Designing a minibinder for Streptococcus holo-[acyl-carrier-protein] synthase

The target is holo-[acyl-carrier-protein] synthase from Streptococcus, the enzyme that attaches a phosphopantetheine arm to acyl carrier protein. The site consists mostly of helices and an adjoining loop, with aromatic and aliphatic side chains among charged ones.

Target sequence: MIIGHGIDIESISSITEIYLKKPRFAEKVLTAAEMERFHSLNQRKQMEYLAGRWSAKEAFSKAMGTGIGKLSFLDIEFLNDSKGAPFCSKSPFPGKVWVSISHTGDLAQASIILEENHEEEPT

Starting minibinder, 82 residues: RPPVAYFDVLSIRQVGPATYVADVIYHATDRRGVKTRRRMAVTIRVDGRAVTILRVIDLDADGGREANLSDHELRILAVELQ

Computed backbone of the complex, before any changes:
């Protein structure tokens, strides 16, 4: 059952300006694994990545409906699978998190769907 | 030209259990390129890594008035204060 949905659109150039003024901003948005990927990219792709991850974590927060600041973006992690598609590897939501991230021109956009799991097996 | 906002955190002091006041400088550039710089006092509650903004006072407004920040600006501020 889908219990939450969120979208967010972000200006890549706006995120870029913040990052250039305050590089530690990225450390407060990206998890260690995301930071590792971020550092492997050229500068243009770094800014697309940061803006995309910001947008995805904003969309996640909207889907959760918890309010500003109640979630740390460091508790939310989006990695890429073998096909390059983003997936949620870590989140405070116990169910399935569906994510899509896209960018065109100066815009990054993300969509989040939260789905309640019917079956979870503790190990 | 997209608008931009960011915050310089100057100091943070504890004022109660899990409650802090941060002194920050708000920097904004609007769609026309007009720049604004404001001193602000930000009251926050901290729970682990989560930062909840309780109050934002624009110290440069007459009498110190509650700032009218957008949700996007508040999100940036919350991240900056982590």
């Amino acid at each position: 059952m889908i219990i939450g949905h969120g979208i967010d659109i972000e200006s890549i150039s706006s995120i870029t300006e913040i990052y250039l003024k305050k590089p530690r901003f990225a450390e407060k948005v990206l998890t260690a694994a995301e930071m590792e990927r971020f550092h492997s990219l050229n500068q243009r792709k770094q800014m697309e990545y940061l803006a995309g991850r910001w947008s995805a974590k904003e969309a996640f927060s909207k889907a959760m409906g918890t309010g500003i600041g109640k979630l740390s973006f460091l508790d939310i992690e989006f990695l890429n699978d073998s096909k390059g598609a983003p997936f949620c590897s870590k989140s405070p939501f116990p169910g399935k998190v569906w994510v899509s991230i896209s960018h065109t021109g100066d815009l990054a956009q993300a969509s989040i769907i939260l789905e309640e799991n019917h079956e979870e097996e503790p190990t | 030209r997209p608008p931009v906002a960011y915050f310089d955190v100057l100091s943070i002091r504890q004022v109660g259990p899990a409650t802090y006041v941060a002194d920050v400088i708000y920097h904004a550039t609007d769609r026309r390129g007009v720049k604004t710089r404001r001193r602000m006092a930000v009251t926050i509650r901290v729970d682990g890594r989560a930062v909840t903004i309780l109050r934002v006072i624009d110290l440069d407004a007459d009498g110190g008035r509650e700032a009218n920040l957008s949700d996007h600006e508040l999100r940036i501020l919350a991240v900056e204060l982590q």

All structures here are computed, and every effect comes from comparing predicted interfaces, not from measurement. Each step makes substitutions in the template, meaning the best design so far, and substitutions always refer to the binder.

1. What happens with V4I and F7A in the binder's first strand? V4 rests against target S14 and E17, while the backbone of F7 hydrogen-bonds to target K22. Prediction: the pair is computed to be strongly unfavorable. Both new residues keep those contacts. Elsewhere, binder E80 gains a salt bridge to target K22, and binder P3 loses its backbone hydrogen bond to target S14. These small shifts do not readily explain so large a loss.

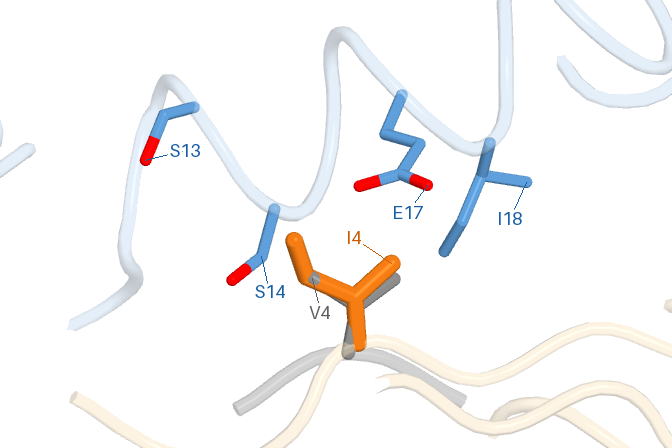
V4I beside target S13, S14, E17 and I18, with the old side chain gray, the new one orange and target residues blue. Each close-up shows one of several predicted models, with close polar atoms joined by dashes; some don't hold up in repeat predictions, and the text doesn't count them.

2. What if V4I comes with D71M instead? V4 touches target S14 and E17, and D71, in the binder's helix, lies against target I68. Prediction: modelled affinity decreases. Both replacements keep the same partners. Binder Q82 gains hydrogen bonds to the backbone of target G69 and L71, while binder R49 leaves target L74. V4I has now appeared in both setbacks, but neither isolates it.

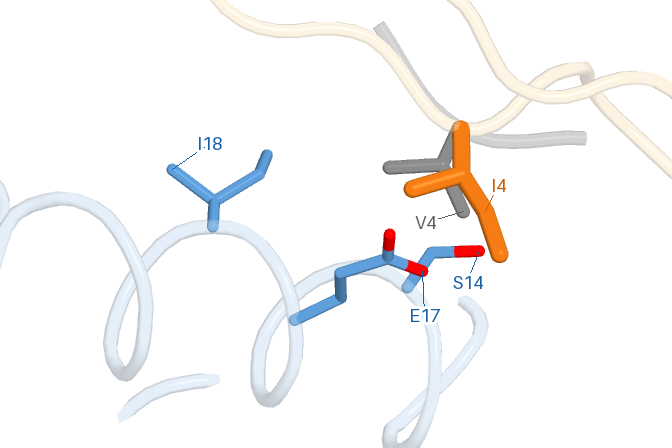
V4I with target S14, E17 and I18.

3. How do the helix substitutions D71I and E80D fare? D71 contacts target I68, while E80 leans on target K22 and hydrogen-bonds through its backbone to target K28. Prediction: they are expected to impair binding. The isoleucine still meets target I68. D80 keeps the backbone bond and forms a salt bridge with target K22, but binder D8 loses its own bridge to that lysine, so the new pairing may simply displace the old one.

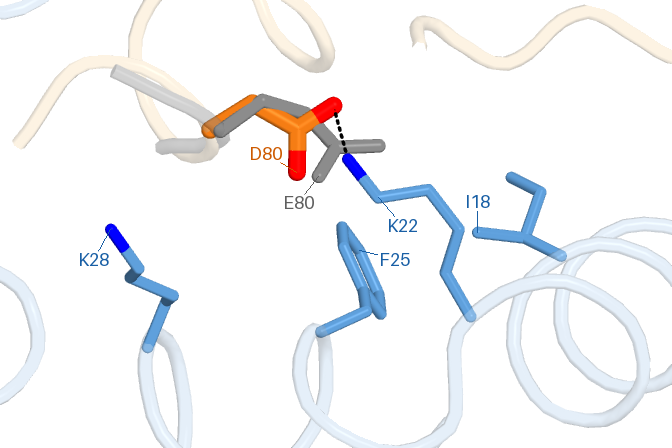
E80D among target I18, K22, F25 and K28.

4. What do P2A and M40W do? P2, in the binder's opening loop, sits against target S11, and M40, in the third strand, has no lasting target contact. Prediction: computed affinity falls. A2 only grazes target S11 and S14, and W40 finds no steady partner. Proline's rigid ring may help position the loop, although the bulky tryptophan could also disturb the binder's fold.

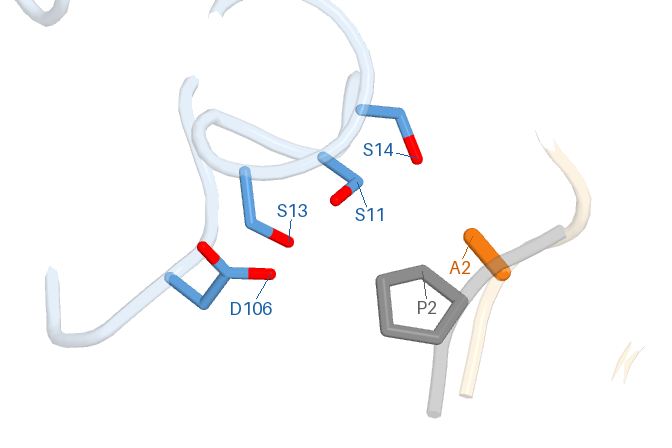
P2A near target S11, S13, S14 and D106.

5. What follows from R1K and F7E? R1, at the binder's tip, hardly reaches target E17, and F7 makes a backbone hydrogen bond to target K22. Prediction: the substitutions are predicted to impair binding severely. Neither new residue can be placed reliably, so there are no trustworthy contacts from which to infer a cause.

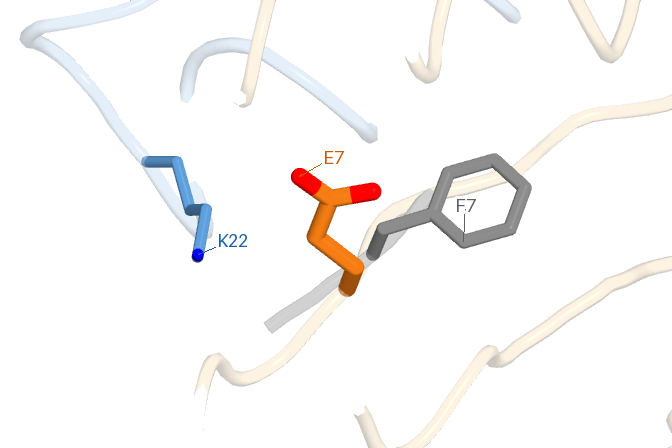
F7E with target K22.

6. How does the helix respond to R75V and A78H? R75 lies along target W54, E58 and I68 and forms a salt bridge with that glutamate, while A78 just brushes target I68 and G69. Prediction: modelled affinity drops sharply. V75 keeps those neighbors and adds target F73, but cannot pair with a charge. H78 hydrogen-bonds to the backbone of target G69, while binder V51 loses its backbone bond there. Either lost polar link could account for the decline.

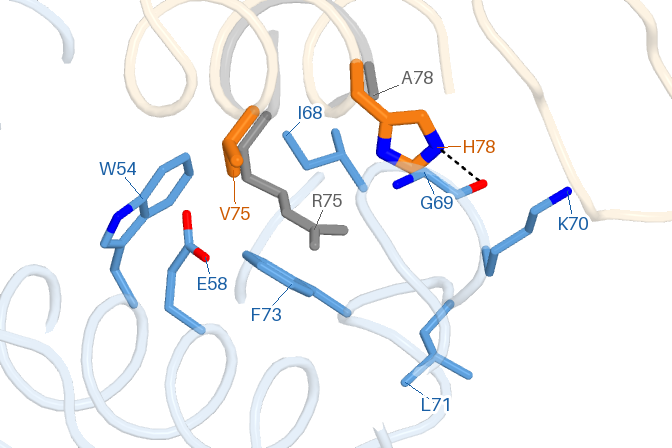
R75V and A78H with target W54, E58, I68, G69 and F73.

7. What about V4Y with A78V? V4 contacts target S14 and E17, and A78 has only a glancing contact with target I68 and G69. Prediction: the pair is predicted to improve binding, and this design becomes the template. Y4 keeps the same partners, and V78 now sits firmly against target I68 and G69, although binder R49 slips off target L74. The larger side chains plausibly fill spare room, but their contributions cannot be separated.

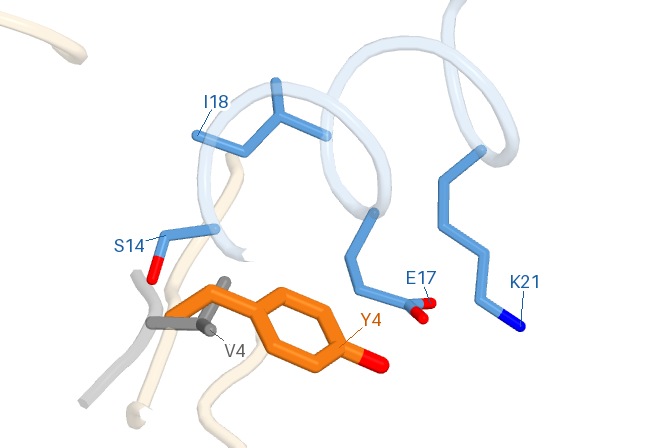
V4Y beside target S14, E17, I18 and K21.

8. With Y4 and V78 carried forward, what do A5L and I76V bring? A5, in the first strand, scarcely meets target I18, and I76, in the helix, rests on target W54. Prediction: the combination is computed to be highly unfavorable. L5 gains no real contact, and V76 still touches the tryptophan. Binder P2 loses target S11, and binder H72 loses its hydrogen bond to target E10, suggesting that the binder seats differently.

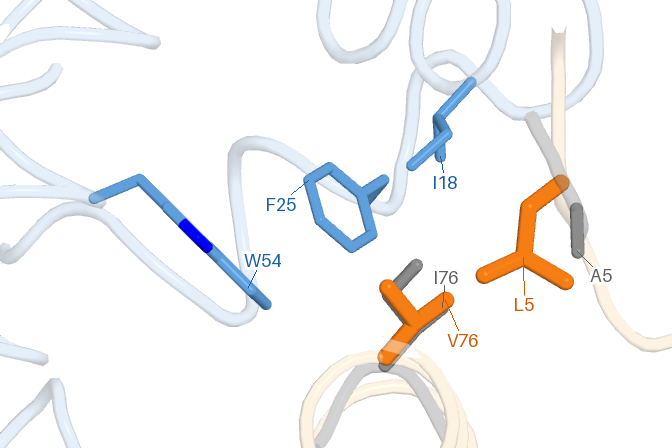
I76V and A5L with target I18, F25 and W54.

9. What is the effect of Y6L and R75F? Y6, in the first strand, lies across target K21 and K22. R75 touches target W54 and I68 and pairs with target E58. Prediction: there is a large decrease in predicted affinity. L6 shifts to target I18 and K21. F75 adds contacts with target S61 and F73 but gives up the salt bridge. As with valine in step 6, extra packing seems a poor replacement for the charge pair, though Y6L may share the cost.

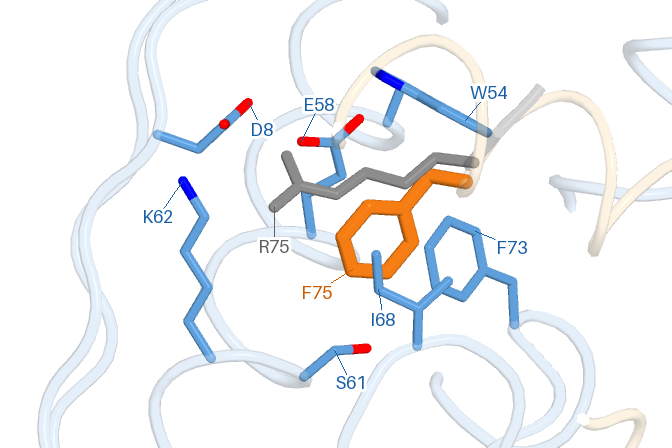
R75F among target W54, E58, S61, K62, I68 and F73.

10. Where do P2Q and Y6E lead? P2 contacts target S11, and the ring of Y6 covers target K21 and K22. Prediction: binding is expected to be much weaker. Q2 retains the serine contact. E6 touches target I18 and forms salt bridges with both lysines, and binder E80 also pairs with target K22. Exposed salt bridges often yield little because water competes for the charges, so an aromatic ring against the lysines' hydrocarbon stems may be worth more.

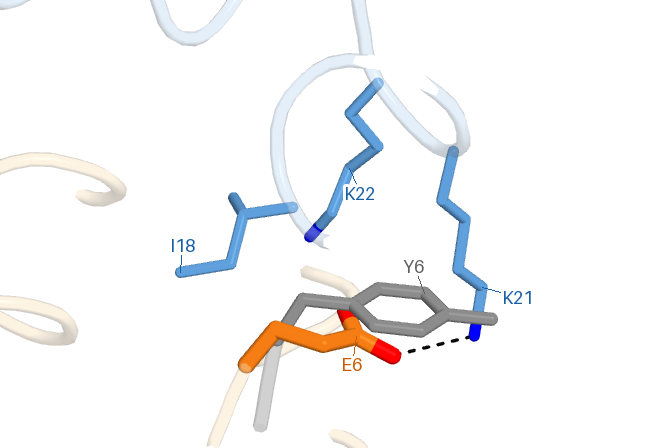
Y6E with target I18, K21 and K22.

11. How do T29V and E80F compare with the template? T29, in the second strand, has no stable target contact. E80 rests on target K22 and makes a backbone hydrogen bond to target K28. Prediction: computed affinity increases, and both substitutions join the template. F80 nestles against target I18, K22 and F25, although the backbone bond goes and binder V78 loses target I68. V29 still has no steady partner, so covering this largely nonpolar patch is the likelier explanation, though it is not tested alone.

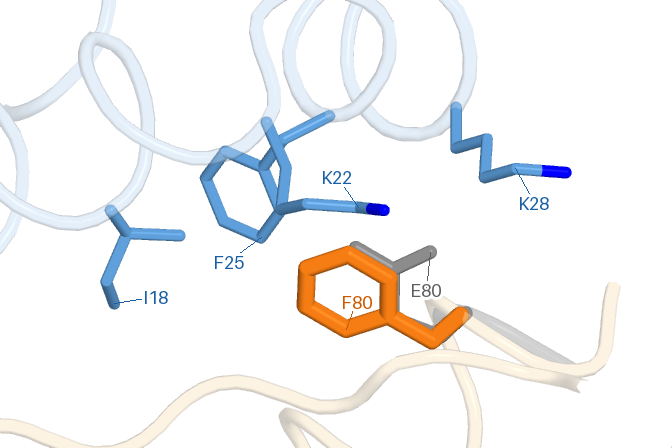
E80F among target I18, K22, F25 and K28.

12. What happens when the binder's ends receive P2Y and Q82T? P2 touches target S11, and Q82 touches target S72. Prediction: the change is computed to be unfavorable. Y2 keeps its partner and also reaches target L107, while T82 trades target S72 for a backbone hydrogen bond to target K28. Binder R45 also ends up near target K70. That repulsion or the rearranged tail could outweigh the added contact.

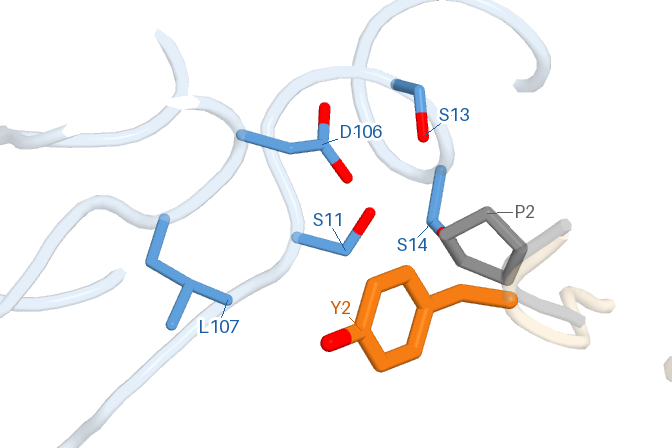
P2Y near target S11, S13, S14, D106 and L107.

13. What comes of F7Y with Q82V? In this template F7 only skims target K22, and Q82 sits against target S72. Prediction: modelled affinity decreases. Y7 remains peripheral. V82 makes the same trade as threonine did, leaving target S72 for a backbone bond to target K28, and binder V79 loses target F73. The repeated pattern suggests that glutamine suits this end better than a short, branched side chain.

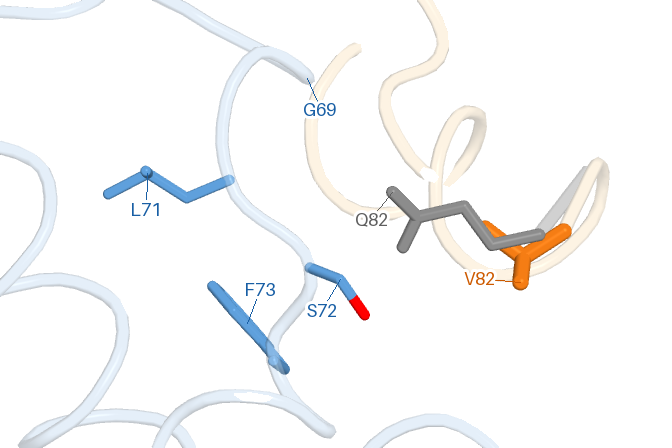
Q82V with target G69, L71, S72 and F73.

14. How do Y4Q and L74Y play out? Y4 now spans target S14, E17 and I18, and L74, in the helix, presses on target I68. Prediction: they are predicted to impair binding greatly. Q4 holds only target E17. Y74 hardly meets target I68, and binder D71 loses that residue too, though binder V78 regains it. Poorer packing at both substituted positions is a likely cause.

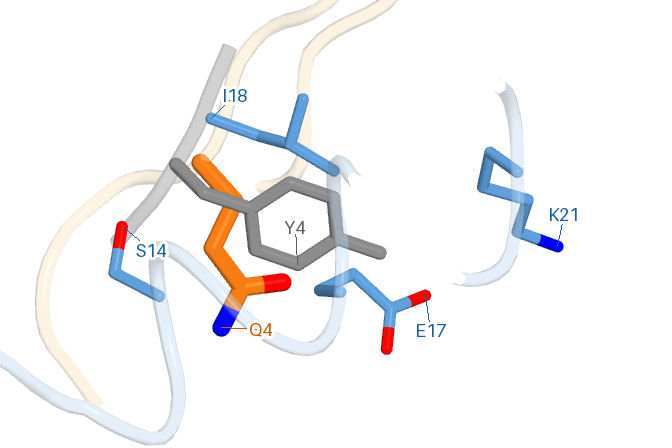
Y4Q beside target S14, E17, I18 and K21.

15. What do R45V and R65D change? Neither R45, in the binder's third strand, nor R65, in a loop, has a persistent target contact. Prediction: expected affinity is essentially unchanged, and the template stays as it is. The new residues make no steady contacts either, which probably explains why the shift in charge is tolerated.

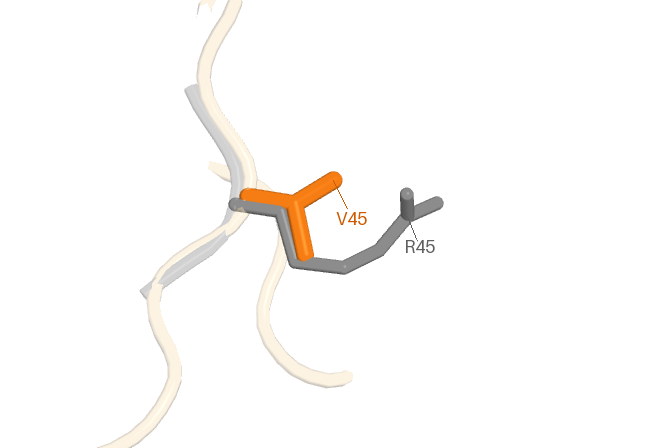
R45V, with no target residue close enough to be drawn.

16. What results from Y4L and D8E in the first strand? Y4 covers target S14, E17 and I18, and D8 forms a salt bridge with target K22. Prediction: computed affinity decreases steeply. L4 no longer reaches target I18, and E8 touches the lysine without forming the bridge. Binder R45 also approaches the like charge of target K70. Reach and geometry appear to matter, since even one acid does not reproduce the other's contact.

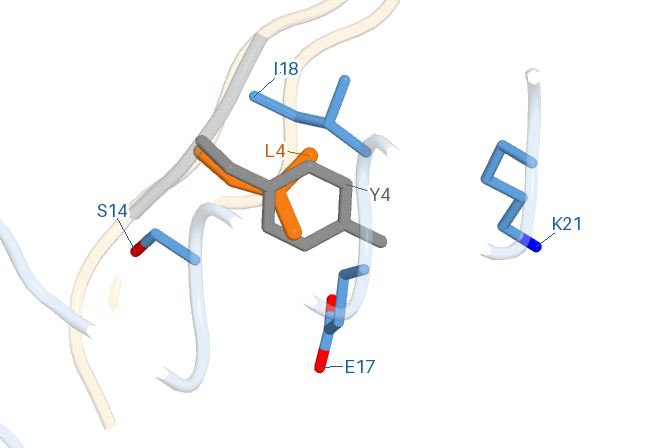
Y4L with target S14, E17, I18 and K21.

17. What about Y6D and V51Y? Y6 lies on target K21 and K22, and V51, in the fourth strand, shares a backbone hydrogen bond with target G69. Prediction: the pair is computed to be very unfavorable. Y51 preserves the backbone bond. D6 forms a salt bridge with target K22 but gives up the ring's packing, and binder Y4, V79 and Q82 lose target I18, F73 and S72, respectively. Together with steps 9 and 10, this suggests a preference for tyrosine at position 6.

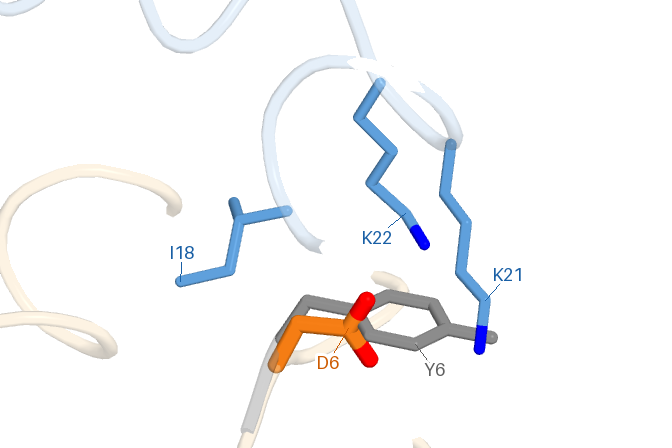
Y6D near target I18, K21 and K22.

The best design overall is the template from step 11, carrying V4Y, T29V, A78V and E80F. Its predicted binding is far better than that of the starting design, and its interface is modelled with confidence.

Final sequence: RPPYAYFDVLSIRQVGPATYVADVIYHAVDRRGVKTRRRMAVTIRVDGRAVTILRVIDLDADGGREANLSDHELRILVVFLQ

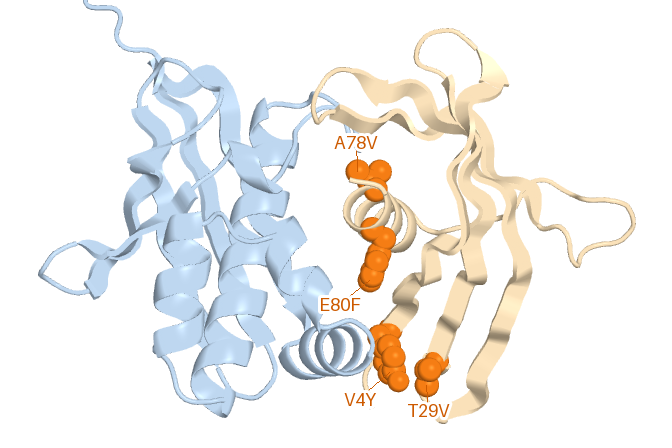
The final complex, with the target pale blue, the binder pale orange and the side chains of V4Y, T29V, A78V and E80F as orange spheres.

What does this target want from a binder? Because substitutions come in pairs, preferences at single positions are inferences. Along the binder's first strand, the predictions favor tyrosine at position 4, over target S14, E17 and I18, and tyrosine at position 6, against target K21 and K22. A short acid at position 8 pairs with target K22, and proline at position 2 holds the preceding loop against target S11.

In the binder's helix, they favor arginine at position 75 to pair with target E58, surrounded by well-fitted nonpolar side chains. Binder L74 meets target I68, binder I76 and V79 meet target W54, binder V78 meets target G69, and binder F80 covers target I18, K22 and F25. The best design also keeps binder D71 against target I68, binder Q82 against target S72, the salt bridge from binder R49 to target D75, and hydrogen bonds from binder H72 and V51 to target E10 and G69.

The predictions argue against replacing the interface tyrosines with smaller or acidic residues, removing the charge at binder position 75, or putting a short, branched side chain at position 82. Around target K21 and K22 in particular, they favor aromatic packing over additional salt bridges.